User: A lysine sits beside a phenylalanine on one helix of this site, putting a positive charge next to an aromatic ring. The target is a bacterial AMMECR1 domain-containing protein, and the design is a 64-residue minibinder.

Target sequence: MTDDRELTLEEKKELLELARATVENAVKGLAEKKPQSKLAGLAFKRGAFVTLNRNGRLRGCIGNFVSEDSLLETVKDMAISAAQRDPRFPPVAPYELDDLEFEISVLSPLKETGDPLQIEVGKHGIFLVSPMGRGVLLPQVATEYGWDREEFLDQTCFKAGLPKGAWKEPQTRIFIFSAQVFGEKDLGE

Starting binder: MRELKPDEAEVAFINEDGEVEYEIIPLSELEEALERLEEEGKKFMVEFQDPKYGIILLPGGNFR

Structure prediction before any mutation:
């Protein structure tokens, strides 16, 4: 059982196809089908984000950080949510479907680290927990702002409602995770 | 920060000094708050608690 391995190309394509079919069926009012797959990587329990872009702009993005469901089920549920439950946008209408571009982010399991030097900017997100608060920042936030490791940790502390440097305190638990990001444009579909 | 209630959202954004700030607001006020942040050109992330799916994150602006 390879809980944190990279998804194969076939697994990535199946998830993208599932996400698109799920949204199209829901928007068109067609009968839903329970997703099933023989691909091993889709059975692991993983958080995931589904992002919908339309004409180069964000159209919806919903995800969960951890999931008690298989990756297959999680992607189905997040795809529906991104299309219909993102409070920033109205539900996706049928005339928009041909303009949508799907992207999926699959999160690794959380790994607690006792050594902040293991955090790699550009690869890892940070989930930080203390008795006074918790916070999470996704990997791309640090690269978008050009933060180094220490600044990324400090900003995650701010997100958690904690002062700068709180990640150094013994009561503060630090978890890292990574994301595999793939989209229809990247895979040529 | 305290654990979010089911009818609450956390809205985090980057302030003028390049630092993350956050507010906890009722979900009923979320749409208006996001519109204001968009008008101000702010990058933001929304977090709320879903009873089935747990913590939901909604990146906004260029905060993704």
């Amino acid at each position: 059982m390879t809980d944190d391995r990279e998804l194969t190309l076939e697994e990535k394509k199946e998830l993208l196809e599932l996400a698109r079919a799920t949204v199209e069926n829901a928007v068109k009012g067609l009968a839903e089908k329970k997703p099933q797959s023989k691909l091993a990587g889709l059975a692991f329990k993983r958080g995931a984000f589904v992002t919908l872009n339309r004409n180069g702009r964000l159209r919806g993005c919903i995800g969960n950080f951890v999931s008690e469901d298989s990756l297959l089920e999680t992607v189905k549920d997040m795809a529906i949510s991104a299309a219909q439950r993102d409070p920033r946008f109205p539900p996706v209408a049928p005339y928009e479907l041909d303009d949508l571009e799907f992207e999926i982010s699959v999160l690794s399991p959380l790994k607690e680290t006792g050594d902040p030097l293991q955090i790699e900017v550009g690869k890892h997100g940070i989930f930080l927990v203390s008795p006074m608060g918790r916070g999470v920042l996704l990997p791309q936030v640090a690269t978008e702002y050009g933060w180094d490791r220490e600044e990324f940790l400090d900003q995650t502390c701010f997100k958690a409602g904690l002062p700068k440097g709180a990640w150094k305190e013994p009561q503060t638990r630090i978890f890292i995770f990574s994301a595999q990001v793939f989209g229809e444009k990247d895979l040529g579909e | 920060m305290r654990e979010l209630k089911p009818d609450e959202a956390e809205v985090a954004f980057i302030n003028e000094d390049g630092e993350v700030e956050y507010e906890i607001i009722p979900l009923s006020e979320l749409e208006e708050a996001l519109e204001r942040l968009e008008e101000e050109g702010k990058k933001f992330m929304v977090e709320f608690q879903d009873p089935k799916y747990g913590i939901i994150l909604l990146p906004g602006g260029n905060f993704r």

How should I read the candidates?

Advisor: The structures and binding effects may be believable, but all are computed and none is measured. Each candidate is compared with the parent sequence, the best design up to that point. Swapped residues are always the binder's.

User: What does E47->D do?

Advisor: E47 is on strand 3, and its contacts are unknown because the starting binder cannot be placed reliably. The swap is expected to reduce affinity. Aspartate keeps the charge on a shorter side chain, but the placement remains too uncertain to supply a reason. E47 stays.

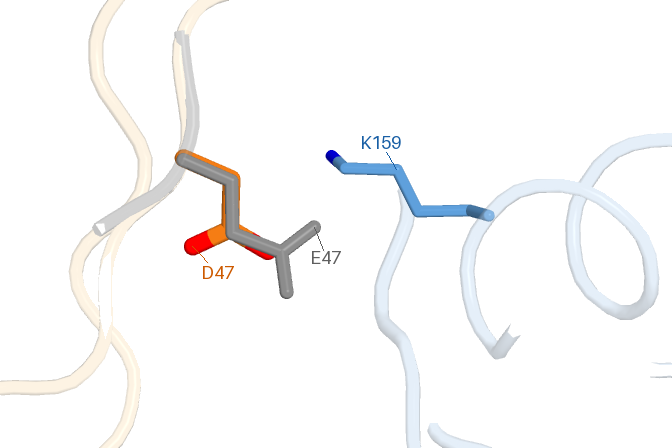
E47->D near target K159, with the old binder laid onto the new pose, the old side chain gray, the new one orange and target residues blue. These views use one predicted model apiece and draw its polar contacts as dashes; the text goes by what most predictions agree on, which may be fewer bonds.

User: And F44->Y?

Advisor: This loop phenylalanine likewise has no dependable contacts. Tyrosine is expected to enhance affinity, and it enters the parent sequence. The binder now has a credible placement, with Y44 just grazing target R88. The added hydroxyl may suit that polar neighbour, though so light a touch explains little.

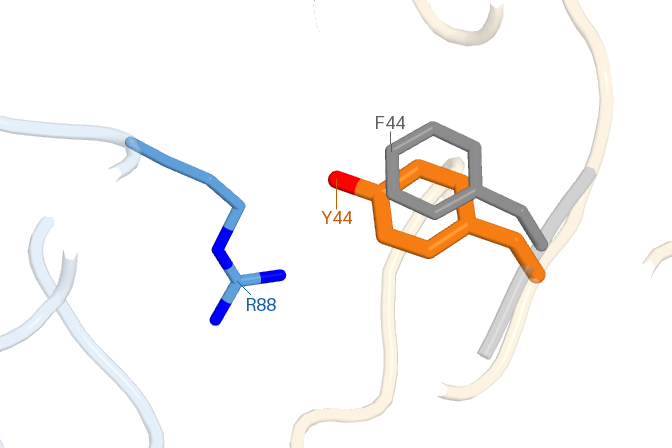
F44->Y beside target R88.

User: How does Y22->V fare?

Advisor: Y22, on strand 2, rests against target G161. A gain in affinity is expected, so V22 is carried forward. It lies against target K159, and binder V20 gains contact with target F158. Meanwhile, binder I55 loses a backbone hydrogen bond to target F65, and binder I56 leaves target N64. A smaller, strand-friendly side chain may let strand 2 settle against the target helix.

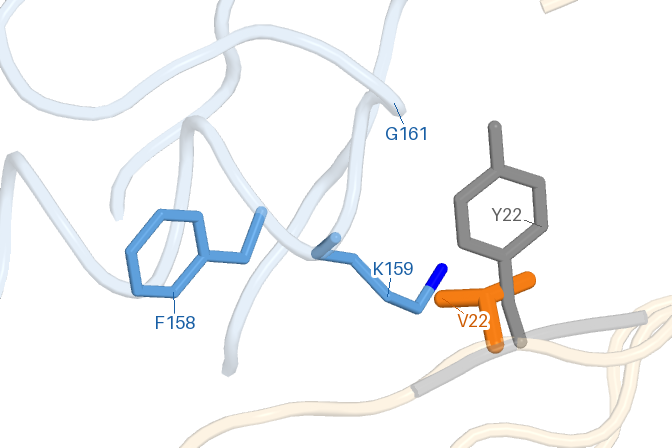
Y22->V with target F158, K159 and G161.

User: What about E19->I on the same strand?

Advisor: E19 leans on target F158. Affinity is expected to stay about the same, and the parent keeps glutamate. Isoleucine meets the same ring, so extra hydrophobicity apparently adds little here.

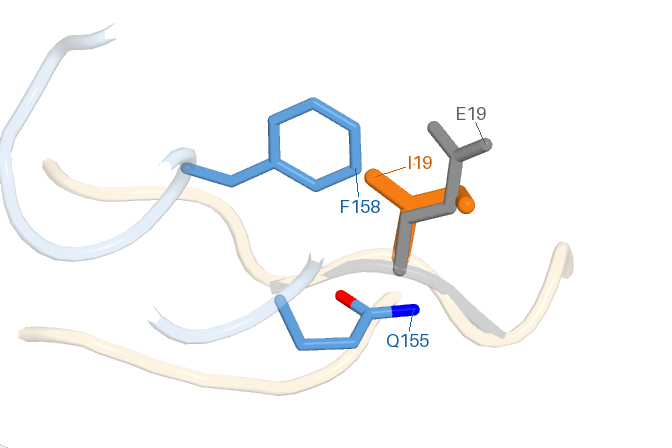
E19->I with target Q155 and F158.

User: What if E47->K reverses a charge?

Advisor: In the current parent, E47 forms salt bridges with target R134 and K159. The reversal is expected to reduce affinity and is dropped. K47 finds no stable partner, and binder E10 loses its own bridge to target K159, although binder L57 gains contact with target N64. Lysine is probably a poor match for two positive neighbours.

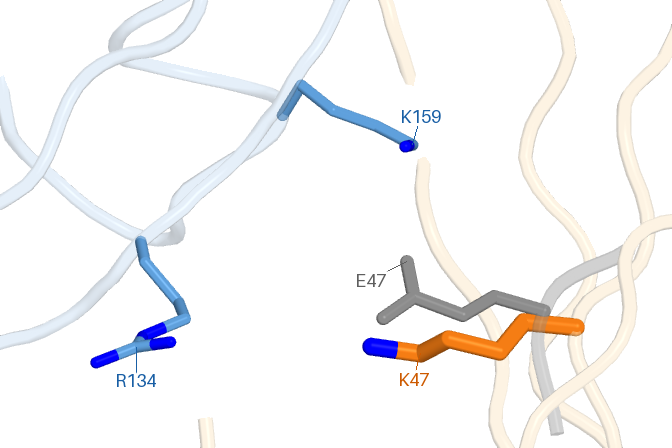
E47->K with target R134 and K159.

User: Does R64->K matter?

Advisor: R64 ends the binder's terminal loop and only brushes target L58. No real change in affinity is expected, so arginine remains. Lysine makes no lasting contact, but there seems to be little to lose in this parent.

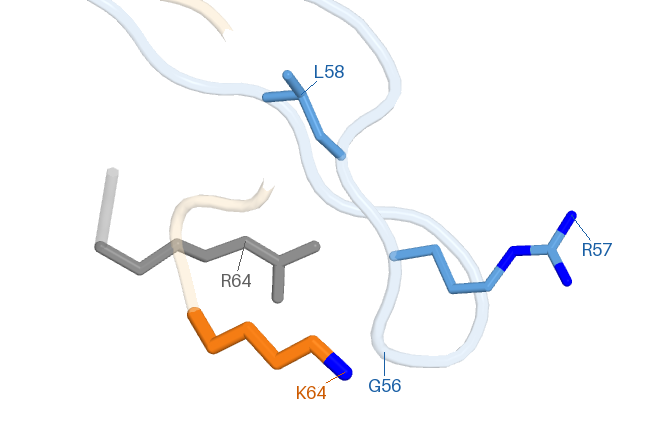
R64->K near target G56, R57 and L58.

User: What happens with E47->F?

Advisor: This replaces the glutamate that bridges to target R134 and K159. It is expected to reduce affinity, leaving the parent as it is. The ring nestles against target F65, V136 and K159, and binder F48 reaches target I62. However, binder V20 loses target F158, and binder L58 no longer rests on target R88. The new packing probably fails to repay the lost charge pairing and the disturbance elsewhere.

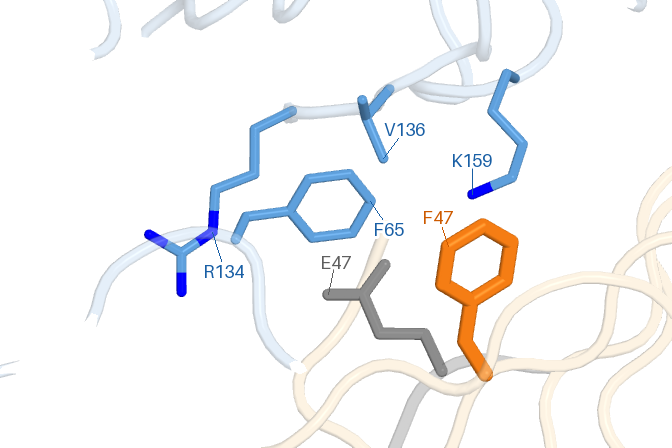
E47->F among target F65, R134, V136 and K159.

User: How about V20->E/R64->Q?

Advisor: V20 sits against target Q155, F158 and K159, with a backbone hydrogen bond to that glutamine, while R64 skims target L58. The pair is expected to reduce affinity sharply and is discarded. E20 retains only target F158, and Q64 lightly touches target Q140. Binder G18 also loses its backbone bond to target Q155, and binder E19 leaves target F158. A charge at position 20 may unseat strand 2, but neither swap is tested alone.

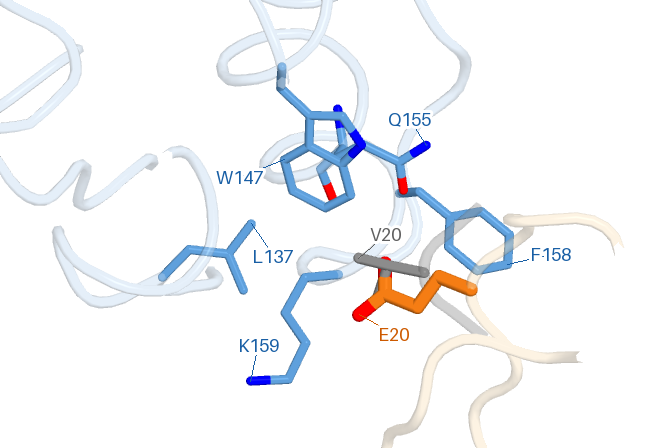
V20->E with target L137, W147, Q155, F158 and K159.

User: And E19->A?

Advisor: E19 still lies against target F158. Expected affinity is essentially unchanged, and the swap is not kept. Alanine preserves the contact, as isoleucine does, suggesting that the strand's position matters more than this side chain.

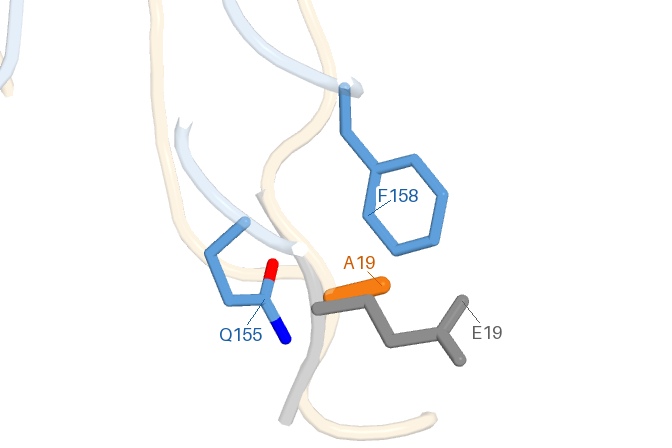
E19->A beside target Q155 and F158.

User: What comes of E47->S/I56->M?

Advisor: E47 pairs with target R134 and K159, and I56, on strand 4, touches target M78. This candidate is expected to bind about as well as the parent, which stands. S47 hardly reaches target K159, while M56 contacts both target I62 and M78. Methionine may offset the lost salt bridges, or a small polar residue may simply be tolerated at 47. The combined swap cannot separate these readings.

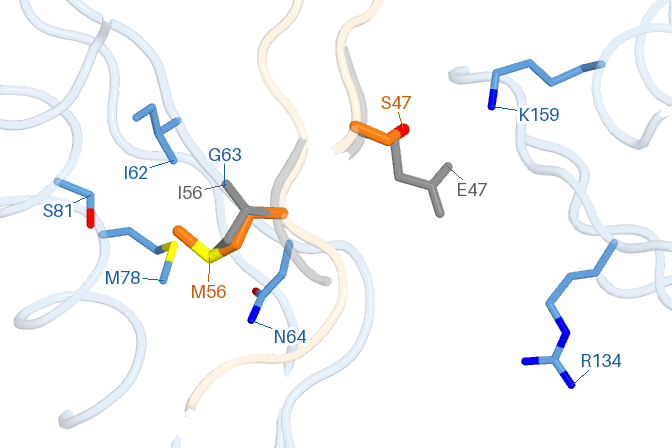
E47->S/I56->M with target I62, M78, R134, K159 and nearby residues.

User: What does E39->K do?

Advisor: E39, on helix 1, has no regular partner on the target. The swap is expected to leave affinity much as it is and is not adopted. Lysine finds no partner either, which probably explains why the charge matters so little.

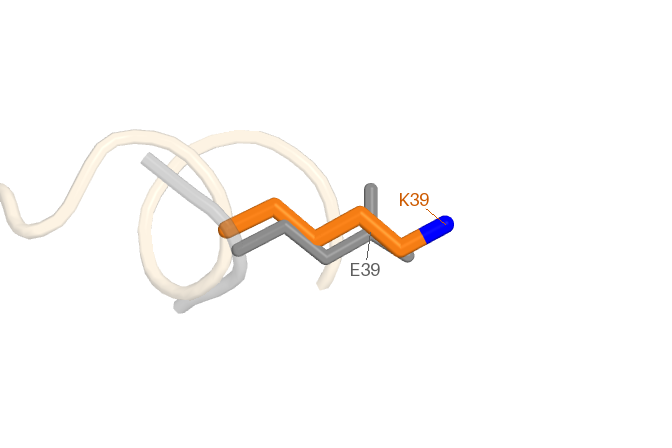
E39->K, with no target residue near enough to draw.

User: How does Y53->D compare?

Advisor: Y53, on strand 4, lies against target D77, M78 and R85. Predicted affinity holds roughly level, and tyrosine stays. D53 keeps contact with target M78 and makes a backbone hydrogen bond to target N64, but sits near the like charge of target D77. The gains and costs may cancel.

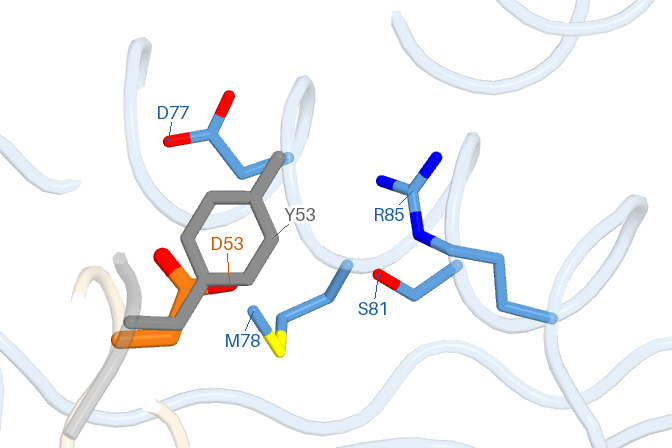
Y53->D with target D77, M78, S81 and R85.

User: What about F48->M?

Advisor: F48, on strand 3, makes no consistent contact with the target. Methionine is expected to enhance affinity and joins the parent sequence. It meets target P87, while binder K52 gains salt bridges to target D69, E73 and D77. Binder E47 gives up its bridge to target R134, and binder I56 leaves target M78. The flexible side chain may let the binder reseat itself, so some of the benefit could be indirect.

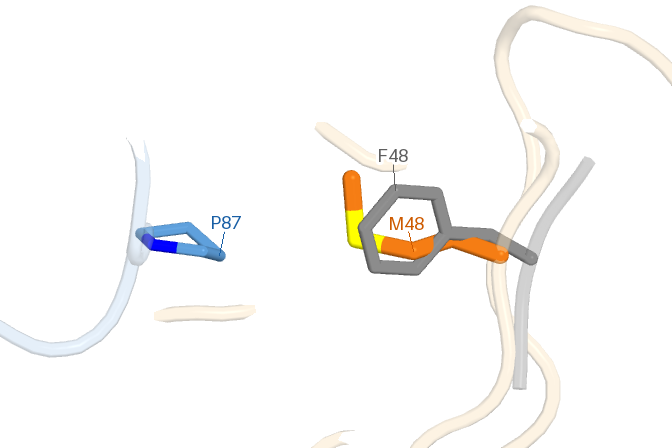
F48->M beside target P87.

User: And K52->V?

Advisor: From its loop, K52 pairs with target D69, E73 and D77. A large reduction in affinity is expected, so lysine is retained. Valine has no steady partner, binder M48 loses target P87, and binder Y53 loses both its contact with target T74 and its hydrogen bond to target D77. A new bridge from binder D50 to target R85 apparently cannot compensate. The acidic patch likely needs the reach and positive charge that valine lacks.

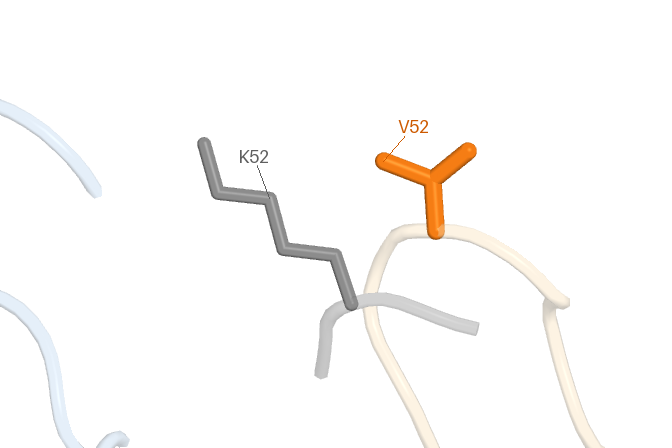
K52->V, with the old binder laid onto the new pose and no target residue near enough to draw.

User: What happens with A12->Q/E31->R?

Advisor: A12, on strand 1, touches target K159, while E31, on helix 1, has no stable contact. Together the swaps are expected to enhance affinity, and both are kept. Q12 still touches target K159 and adds a hydrogen bond to it. R31 hydrogen-bonds to the backbone of target P87 and F89 and lies along target R88 and F89. Binder L57 gains target L138, and binder F63 gains target F49 and S105, though binder E10 loses its bridge to target K159 and binder K43 parts from target E144. The longer polar side chains plausibly help by reaching new hydrogen-bond partners, but neither can be credited alone.

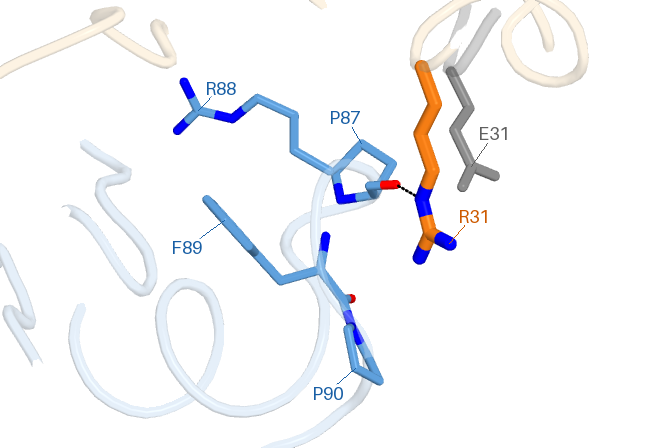
E31->R with target P87, R88, F89 and P90.

User: Which design is best overall?

Advisor: It carries A12->Q/Y22->V/E31->R/F44->Y/F48->M. This set is expected to enhance affinity greatly over the start, and its interface is predicted with confidence.

Final binder: MRELKPDEAEVQFINEDGEVEVEIIPLSELREALERLEEEGKKYMVEMQDPKYGIILLPGGNFR

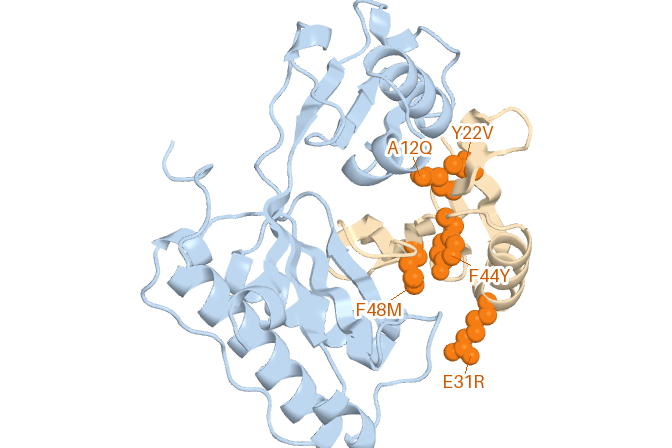
The whole final complex, with the target pale blue, the binder pale orange and side chains that differ from the start as orange spheres.

User: What does this target want from a binder?

Advisor: The predictions favor lysine at binder position 52, facing target D69, E73 and D77. Around target Q155 and K159, they favor compact valines at 20 and 22, with glutamate at 47. Near the target's P87 to F89 loop, they favor flexible methionine at 48 and tyrosine at 44. The hydrogen-bonding binder residues Q12 and R31 are supported as a pair.

In the final model, binder L57, L58, P59 and F63 also cover a largely hydrophobic surface that includes target F49, I62 and L138, although no swap tests them. Binder positions 19, 39, 53 and 64 tolerate the single swaps tried, but R64 bridges to target E103 and D186 in the final design and may matter more there.

The predictions argue against aspartate, lysine or phenylalanine at binder position 47, and most strongly against K52->V and the combination V20->E/R64->Q.